# Shaping a minibinder against a Roadblock/LAMTOR2 domain

An isoleucine at the end of a strand marked this site on the target, a Roadblock/LAMTOR2 domain-containing protein from Neptunomonas. A helix, a loop and a strand of the starting 64-residue minibinder all converged on its side chain.

Target sequence, possibly a single domain of the protein: MSQILTKLDKLSGSECSVLFSGTKPIASSFPKDKLLYLKLGHQAFTLIFKQATKTNPDYDEAHIQIGHYRLMCYRVNDTSLFIALLPERSEIHKAQRVLRESRPLFIKMIAKLTQASDKLKPAN

Starting binder: NPSEANRRVELRSEEDVRRPLAAVRVAASEILRHGRRVSSVRAPIPGIPGGTVLVSLFRPGEKA

Computed backbone of the complex, before any changes:
């Protein structure tokens, strides 16, 4: 549901954001003209965290500054990434605080997807 | 083309993703190999002369 991400974008100062579960964007506010930034972010942050967690499982956040933009990524769990696209001159510490405080929201959104997927199965 | 430089077009095609991704791979390797939190690598991107990719990696609570 992109309404949640649109509200979060206003709080963090991001232009757009996406929540991935595995390879699937389960919520996104990315417009068409930013989809290549989304693709770059998903591929790059997947690569970064695959390498980083082998060294130290504590790594849970990474940034990529490129051109006039910053991609901020928060690793929600082993298979889920939240990615935000911010203008170059954004208030990075504010965005960092807002997104870190939103971890329970991201977990709830992912859990809702899992529950919807399980509706065709007996109660476990 | 000078008029395209003025429009500041950064990513337009799949090829434009490959070069920054390669730069990210190098920067991430430098961070992890040297125990740094930040690494900068040059990656030419369309529309941004002298383009640089800066990668930062954080543990819980670390500030940017």
């Amino acid at each position: 549901m992109s309404q949640i991400l649109t509200k979060l974008d206003k709080l963090s100062g991001s232009e757009c954001s996406v929540l991935f579960s595995g390879t699937k964007p389960i919520a996104s506010s990315f417009p068409k003209d930013k989809l290549l930034y989304l693709k770059l972010g998903h591929q790059a942050f997947t690569l970064i965290f695959k390498q980083a967690t082998k060294t130290n499982p504590d790594y849970d956040e990474a940034h990529i500054q490129i051109g006039h933009y910053r991609l901020m990524c928060y690793r929600v769990n082993d298979t889920s990434l939240f990615i935000a696209l911010l203008p170059e001159r954004s208030e990075i510490h504010k965005a960092q605080r807002v997104l870190r405080e939103s971890r329970p929201l991201f977990i709830k959104m992912i859990a809702k997807l899992t529950q919807a997927s399980d509706k065709l199965k007996p109660a476990n | 083309n000078p008029s395209e430089a003025n429009r500041r077009v950064e990513l337009r095609s799949e090829e434009d993703v490959r070069r920054p991704l390669a730069a990210v791979r190098v920067a991430a390797s430098e961070i992890l190999r040297h125990g740094r939190r930040v690494s900068s690598v040059r990656a030419p991107i369309p529309g941004i002369p002298g383009g640089t990719v800066l990668v930062s990696l954080f543990r819980p609570g670390e500030k940017a």

That isoleucine was target I66. Beside it, the binder's second helix lay along a target helical face running from L36 to A52, while its second strand paired with the target backbone between D60 and Q65. All structures and binding effects here were computed, and would need experiments to confirm them.

Each design was made from, and compared with, the best so far, called the reference. At first this was the starting binder.

## 1. E62→H

Carrying E62→H, the modelled complex appeared about as stable as the reference. In the binder's tail, E62 had hydrogen-bonded through its backbone to target Q96 and R100, and histidine kept only the R100 bond. Since these were backbone contacts, the acidic side chain probably contributed little. The reference stayed.

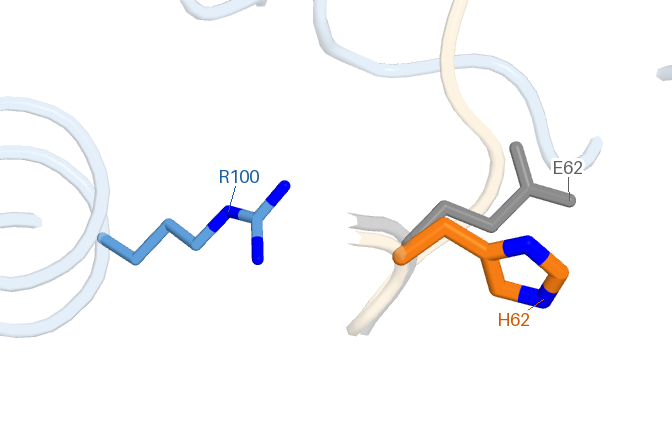
E62→H beside target R100, with the old side chain in gray, the new one in orange and the target residue in blue. Each close-up shows one of several predicted models, with close polar atoms joined by dashes; only those that persist from model to model count as bonds in the text.

## 2. R25→E

In summary, R25→E was predicted to be neutral. On the binder's second helix, arginine and glutamate both rested against target L47. Each has a nonpolar stem beneath its charged tip, which may explain why reversing the charge mattered so little. The change was not kept.

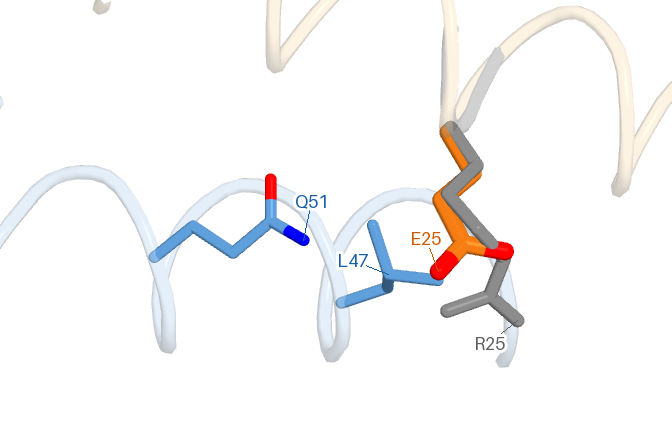
R25→E with target L47 and Q51.

## 3. L11→Y

Predicted affinity with L11→Y was essentially unaltered. Leucine, in the loop before the binder's second helix, had lain against target L36 and Y37, whereas the bulkier tyrosine found no steady partner. Among other shifts, binder I48 reached target L36 and binder V17 met target K39, possibly offsetting the loss. Leucine was retained.

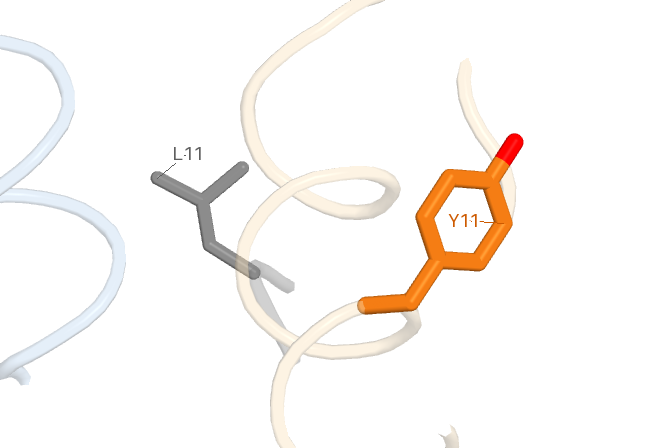
L11→Y, with the old binder laid onto the new pose and no target residue near enough to draw.

## 4. F58→H

The model suggested that F58→H left affinity about where it was. On the binder's second strand, histidine preserved phenylalanine's backbone hydrogen bonds to target D60 and E61, and its packing against target E61 and H63. Strand pairing uses the main chain, and a smaller, more polar ring apparently served equally well. The reference stood.

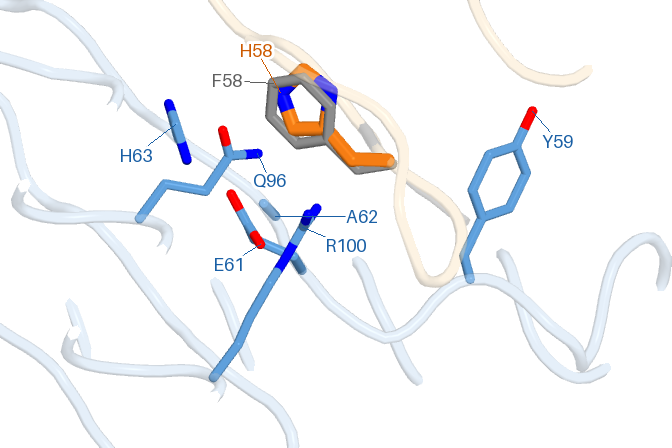
F58→H among target Y59, E61, A62, H63, Q96 and R100.

## 5. A64→Y

The A64→Y design was expected to bind on par with the reference. The binder's terminal alanine had made backbone hydrogen bonds to target H93 and Q96. Tyrosine kept the Q96 bond, hydrogen-bonded to target R70, and leaned on R70, I92 and H93, while binder E62 lost its bond to Q96. The contacts did not explain why the broader footprint brought no gain, and the change was dropped.

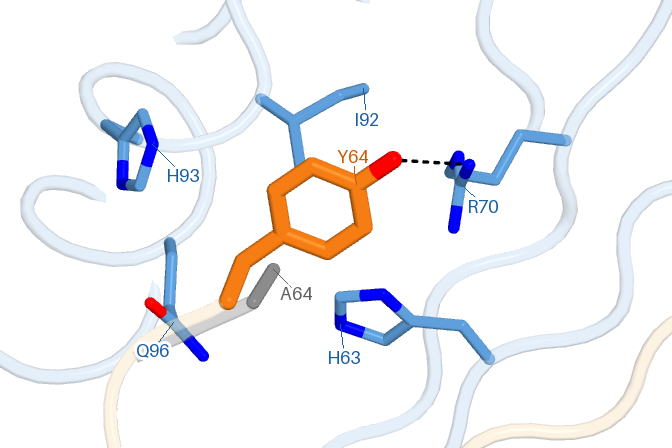
A64→Y with target H63, R70, I92, H93 and Q96.

## 6. V53→N

With V53→N applied, binding was predicted to stay flat. Valine on the binder's second strand had touched target I66, and asparagine did too. A polar amide is usually a poorer partner for isoleucine, so this position may have been exposed enough for it to reach water. Valine stayed.

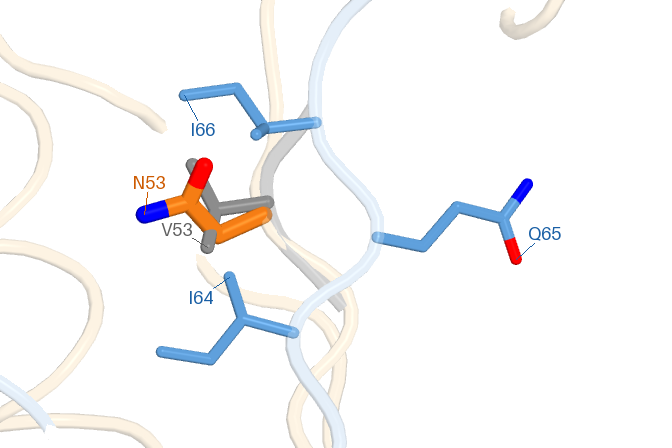
V53→N beside target I64, Q65 and I66.

## 7. A28→V

Carrying A28→V, the modelled complex appeared more stable than the reference. Alanine on the binder's second helix had only grazed target I48. Valine packed against it, with no contacts gained or lost elsewhere. Its extra methyl groups probably closed a gap and shielded the hydrophobic isoleucine from water. This design became the reference, and V28 was carried forward.

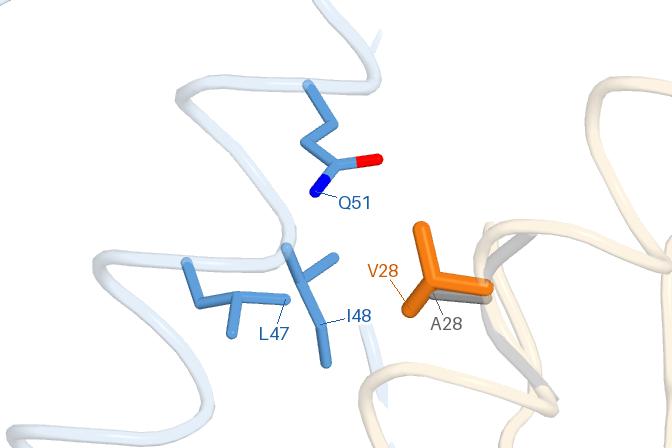
A28→V with target L47, I48 and Q51.

## 8. A64→Y

On the V28 background, A64→Y amounted to a neutral change in the prediction. Tyrosine again hydrogen-bonded to target R70 and lay against R70, I92 and H93, this time preserving alanine's backbone bonds to both H93 and Q96. Perhaps the cost of ordering a chain end cancelled the added packing. Alanine remained.

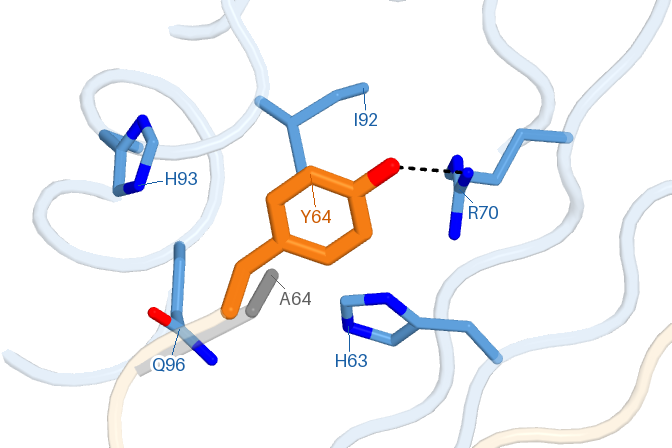
A64→Y among target H63, R70, I92, H93 and Q96.

## 9. L32→E

For L32→E, computed affinity was essentially unchanged. Leucine, late in the binder's second helix, had contacted target Q51, A52 and Y59, and glutamate held only Q51. Among the accompanying shifts, binder R36 formed a salt bridge with target D58, which may have compensated for the lost hydrophobic packing. The change was not adopted.

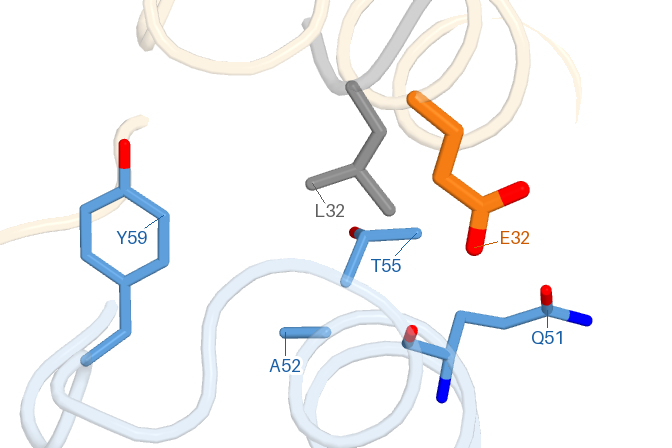
L32→E with target Q51, A52, T55 and Y59.

## 10. R59→A

According to the model, R59→A left affinity much as before. Arginine, just past the binder's second strand, had formed a salt bridge with target D58 and rested on target Y59. Alanine lost the bridge and scarcely reached the ring. Exposed salt bridges often add little because water competes for both charges, which may have applied here. The reference kept arginine.

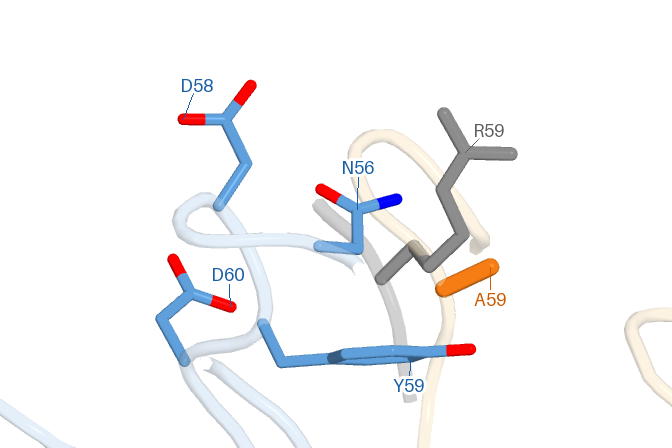
R59→A near target N56, D58, Y59 and D60.

## 11. E10→V

The E10→V binder was predicted to hold about as tightly as the reference. This loop glutamate had hydrogen-bonded to target Y37 and the backbone of target H68, and had touched G67. Valine merely brushed Y37. The lost bonds may have been worth little more than those the same groups could make with water. The change was set aside.

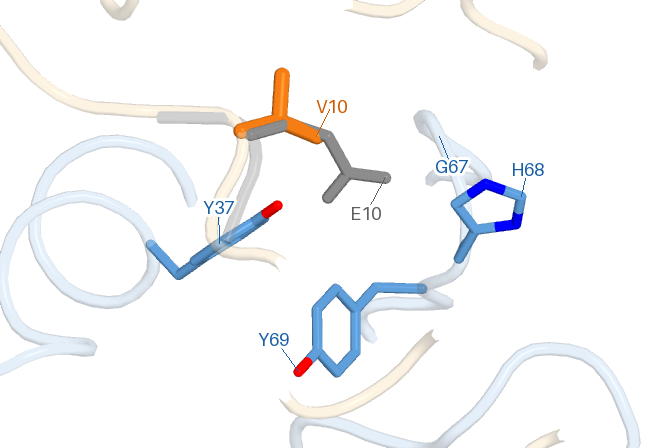
E10→V with target Y37, G67, H68 and Y69.

## 12. A5→P

Once A5→P was applied, computed binding stayed level. Neither residue made steady contact with the target from this position in the binder's first helix. Proline can disrupt a helix, but it is often tolerated near the beginning of one, as it seemed to be here. The reference was unchanged.

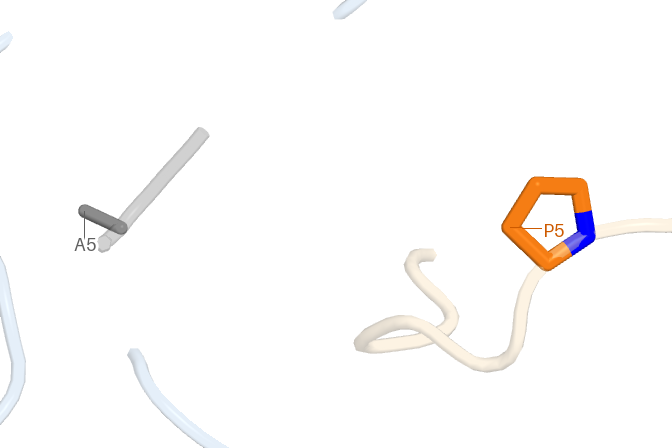
A5→P, with the old binder overlaid on the new pose and no target residue close enough to show.

## 13. V28→I

With V28→I, the predicted complex looked as stable as the reference. Isoleucine on the binder's second helix packed against target I48 as valine had, while binder L32 lost touch with target Y59 and binder F58 lost its backbone bond to target D60. Together with design 7, this suggested that reaching target I48 was what counted, and valine was already large enough. Valine stayed.

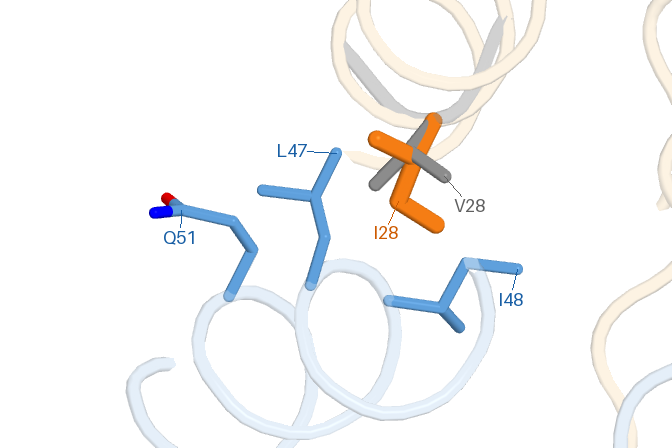
V28→I beside target L47, I48 and Q51.

## 14. N6→S

The computed verdict on N6→S was neutral. Asparagine in the binder's first helix had no lasting contact with the target, and neither did serine. Exchanging small polar residues away from the contact surface presumably left the target facing the same chemistry. The change was not kept.

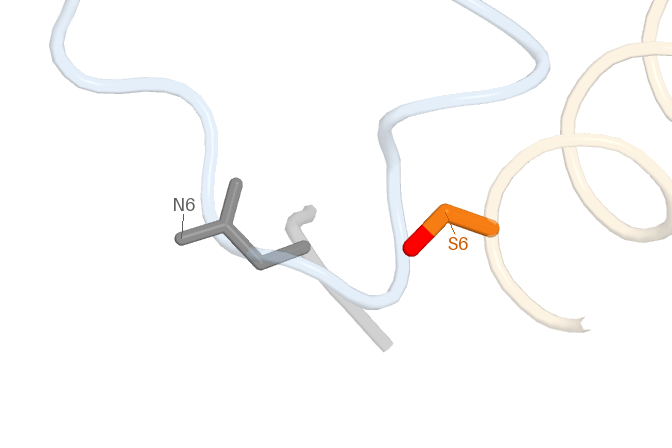
N6→S, with the old binder laid onto the new pose and no target residue within drawing range.

## 15. V24→M

Modelled affinity for V24→M was about the same as before. Valine on the binder's second helix had sat against target A44, I48 and I64. The longer, flexible methionine kept I64 but traded the others for target L40. Binder L11 lost its packing, while binder I48 picked up target L36 and Y37. Hydrophobic contact seemed to have been redistributed without net benefit, and valine was retained.

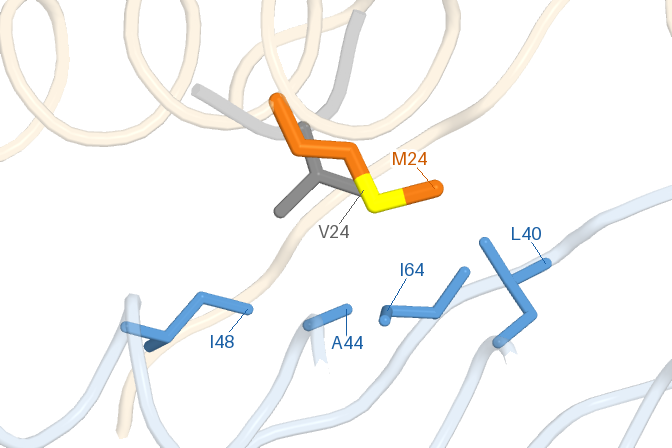
V24→M among target L40, A44, I48 and I64.

## 16. R8→K

The model indicated that R8→K left affinity roughly where it stood. Arginine on the binder's first helix had only skimmed target Y37, H68 and Y69, and lysine made no steady contact. Some packing shifted around target L36 to L40, but with the charge preserved, there was probably little to lose at so marginal a position. The reference stayed.

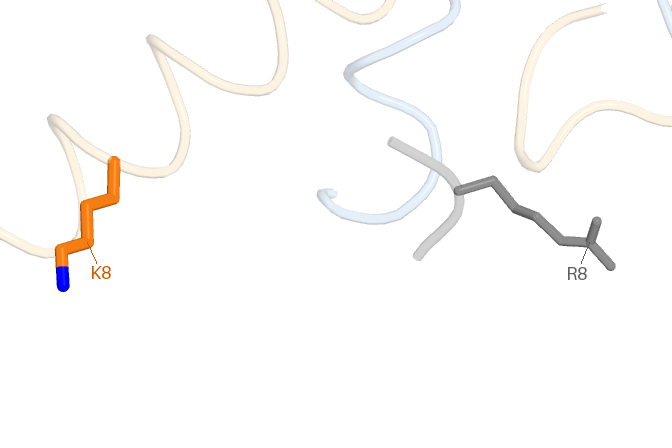
R8→K, with the old binder superimposed on the new pose and no target residue near enough to appear.

## 17. L11→K

The L11→K design was expected to match the reference in binding. The binder's loop leucine had covered target L36, Y37 and L40, and charged lysine settled on none of them. Among other shifts, binder D16 reached target L36 and binder V17 met target K39. As with tyrosine at this position, other residues may have made up the loss. Leucine remained.

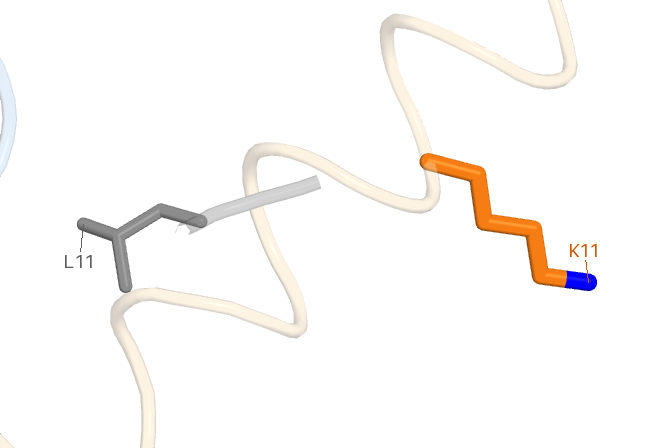
L11→K, with the old binder laid over the new pose and no target residue close enough to draw.

## 18. P20→A

With P20→A applied, predicted binding went up. Proline in the binder's second helix had touched target L40 and I66, and alanine kept only L40. Meanwhile binder V9 gained contact with target I66, binder L11 made a backbone hydrogen bond to target Y37, and binder L32 lost target Y59.

Alanine supplies the backbone NH that proline lacks, so it may have relaxed the helix and let the preceding loop settle. The V9 contact alone was an unlikely cause, since it had also appeared in neutral designs. The change was kept.

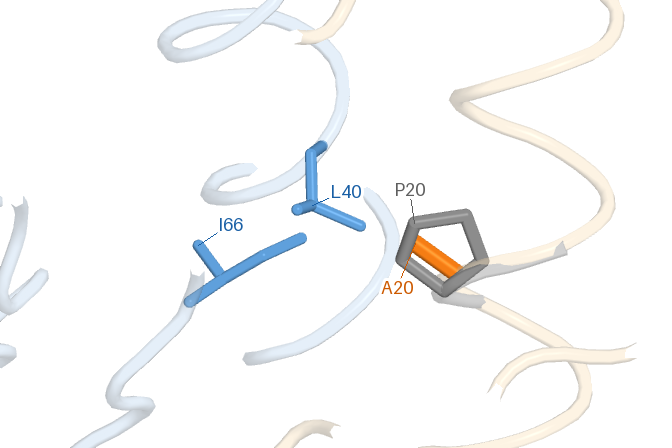
P20→A with target L40 and I66.

## The resulting binder

The best design combined P20→A/A28→V and was predicted to be a far better binder than the start, with a confidently modelled interface.

Its sequence: NPSEANRRVELRSEEDVRRALAAVRVAVSEILRHGRRVSSVRAPIPGIPGGTVLVSLFRPGEKA

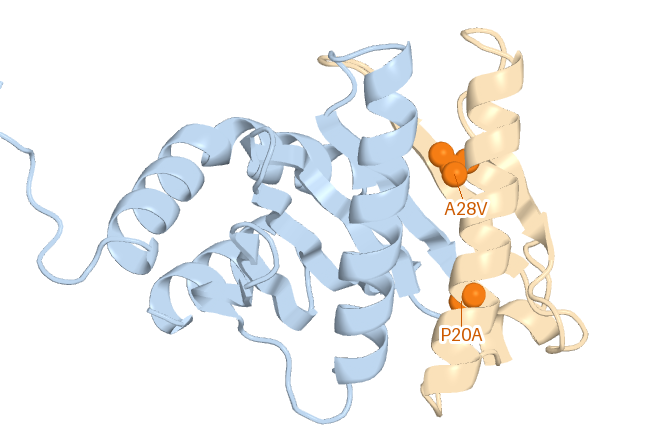
The whole final complex, with the target in pale blue, the binder in pale orange and the side chains of P20→A/A28→V as orange spheres.

## What this target wanted from a binder

The predictions favored a helix presenting compact hydrophobic side chains to target L36, L40, A44, I48 and I64, here through binder V17, A20, L21, V24 and V28. Position 28 did best with enough reach to meet target I48, which valine and isoleucine both supplied, and position 20 did better with alanine than proline.

Alongside the helix, binder L54, S56 and F58 paired through their backbones with target Q65, H63, E61 and D60, and either ring tried at position 58 served. Nonpolar binder V9, I45 and V53 surrounded target I66, although asparagine was tolerated at 53, and binder L57 lay against target A52 and Y59.

The models argued against proline at binder position 20 and a side chain as short as alanine at 28. They gave no reward for the extra bulk tried at 24 or 64, or for the changes to peripheral charges, loops and the first helix.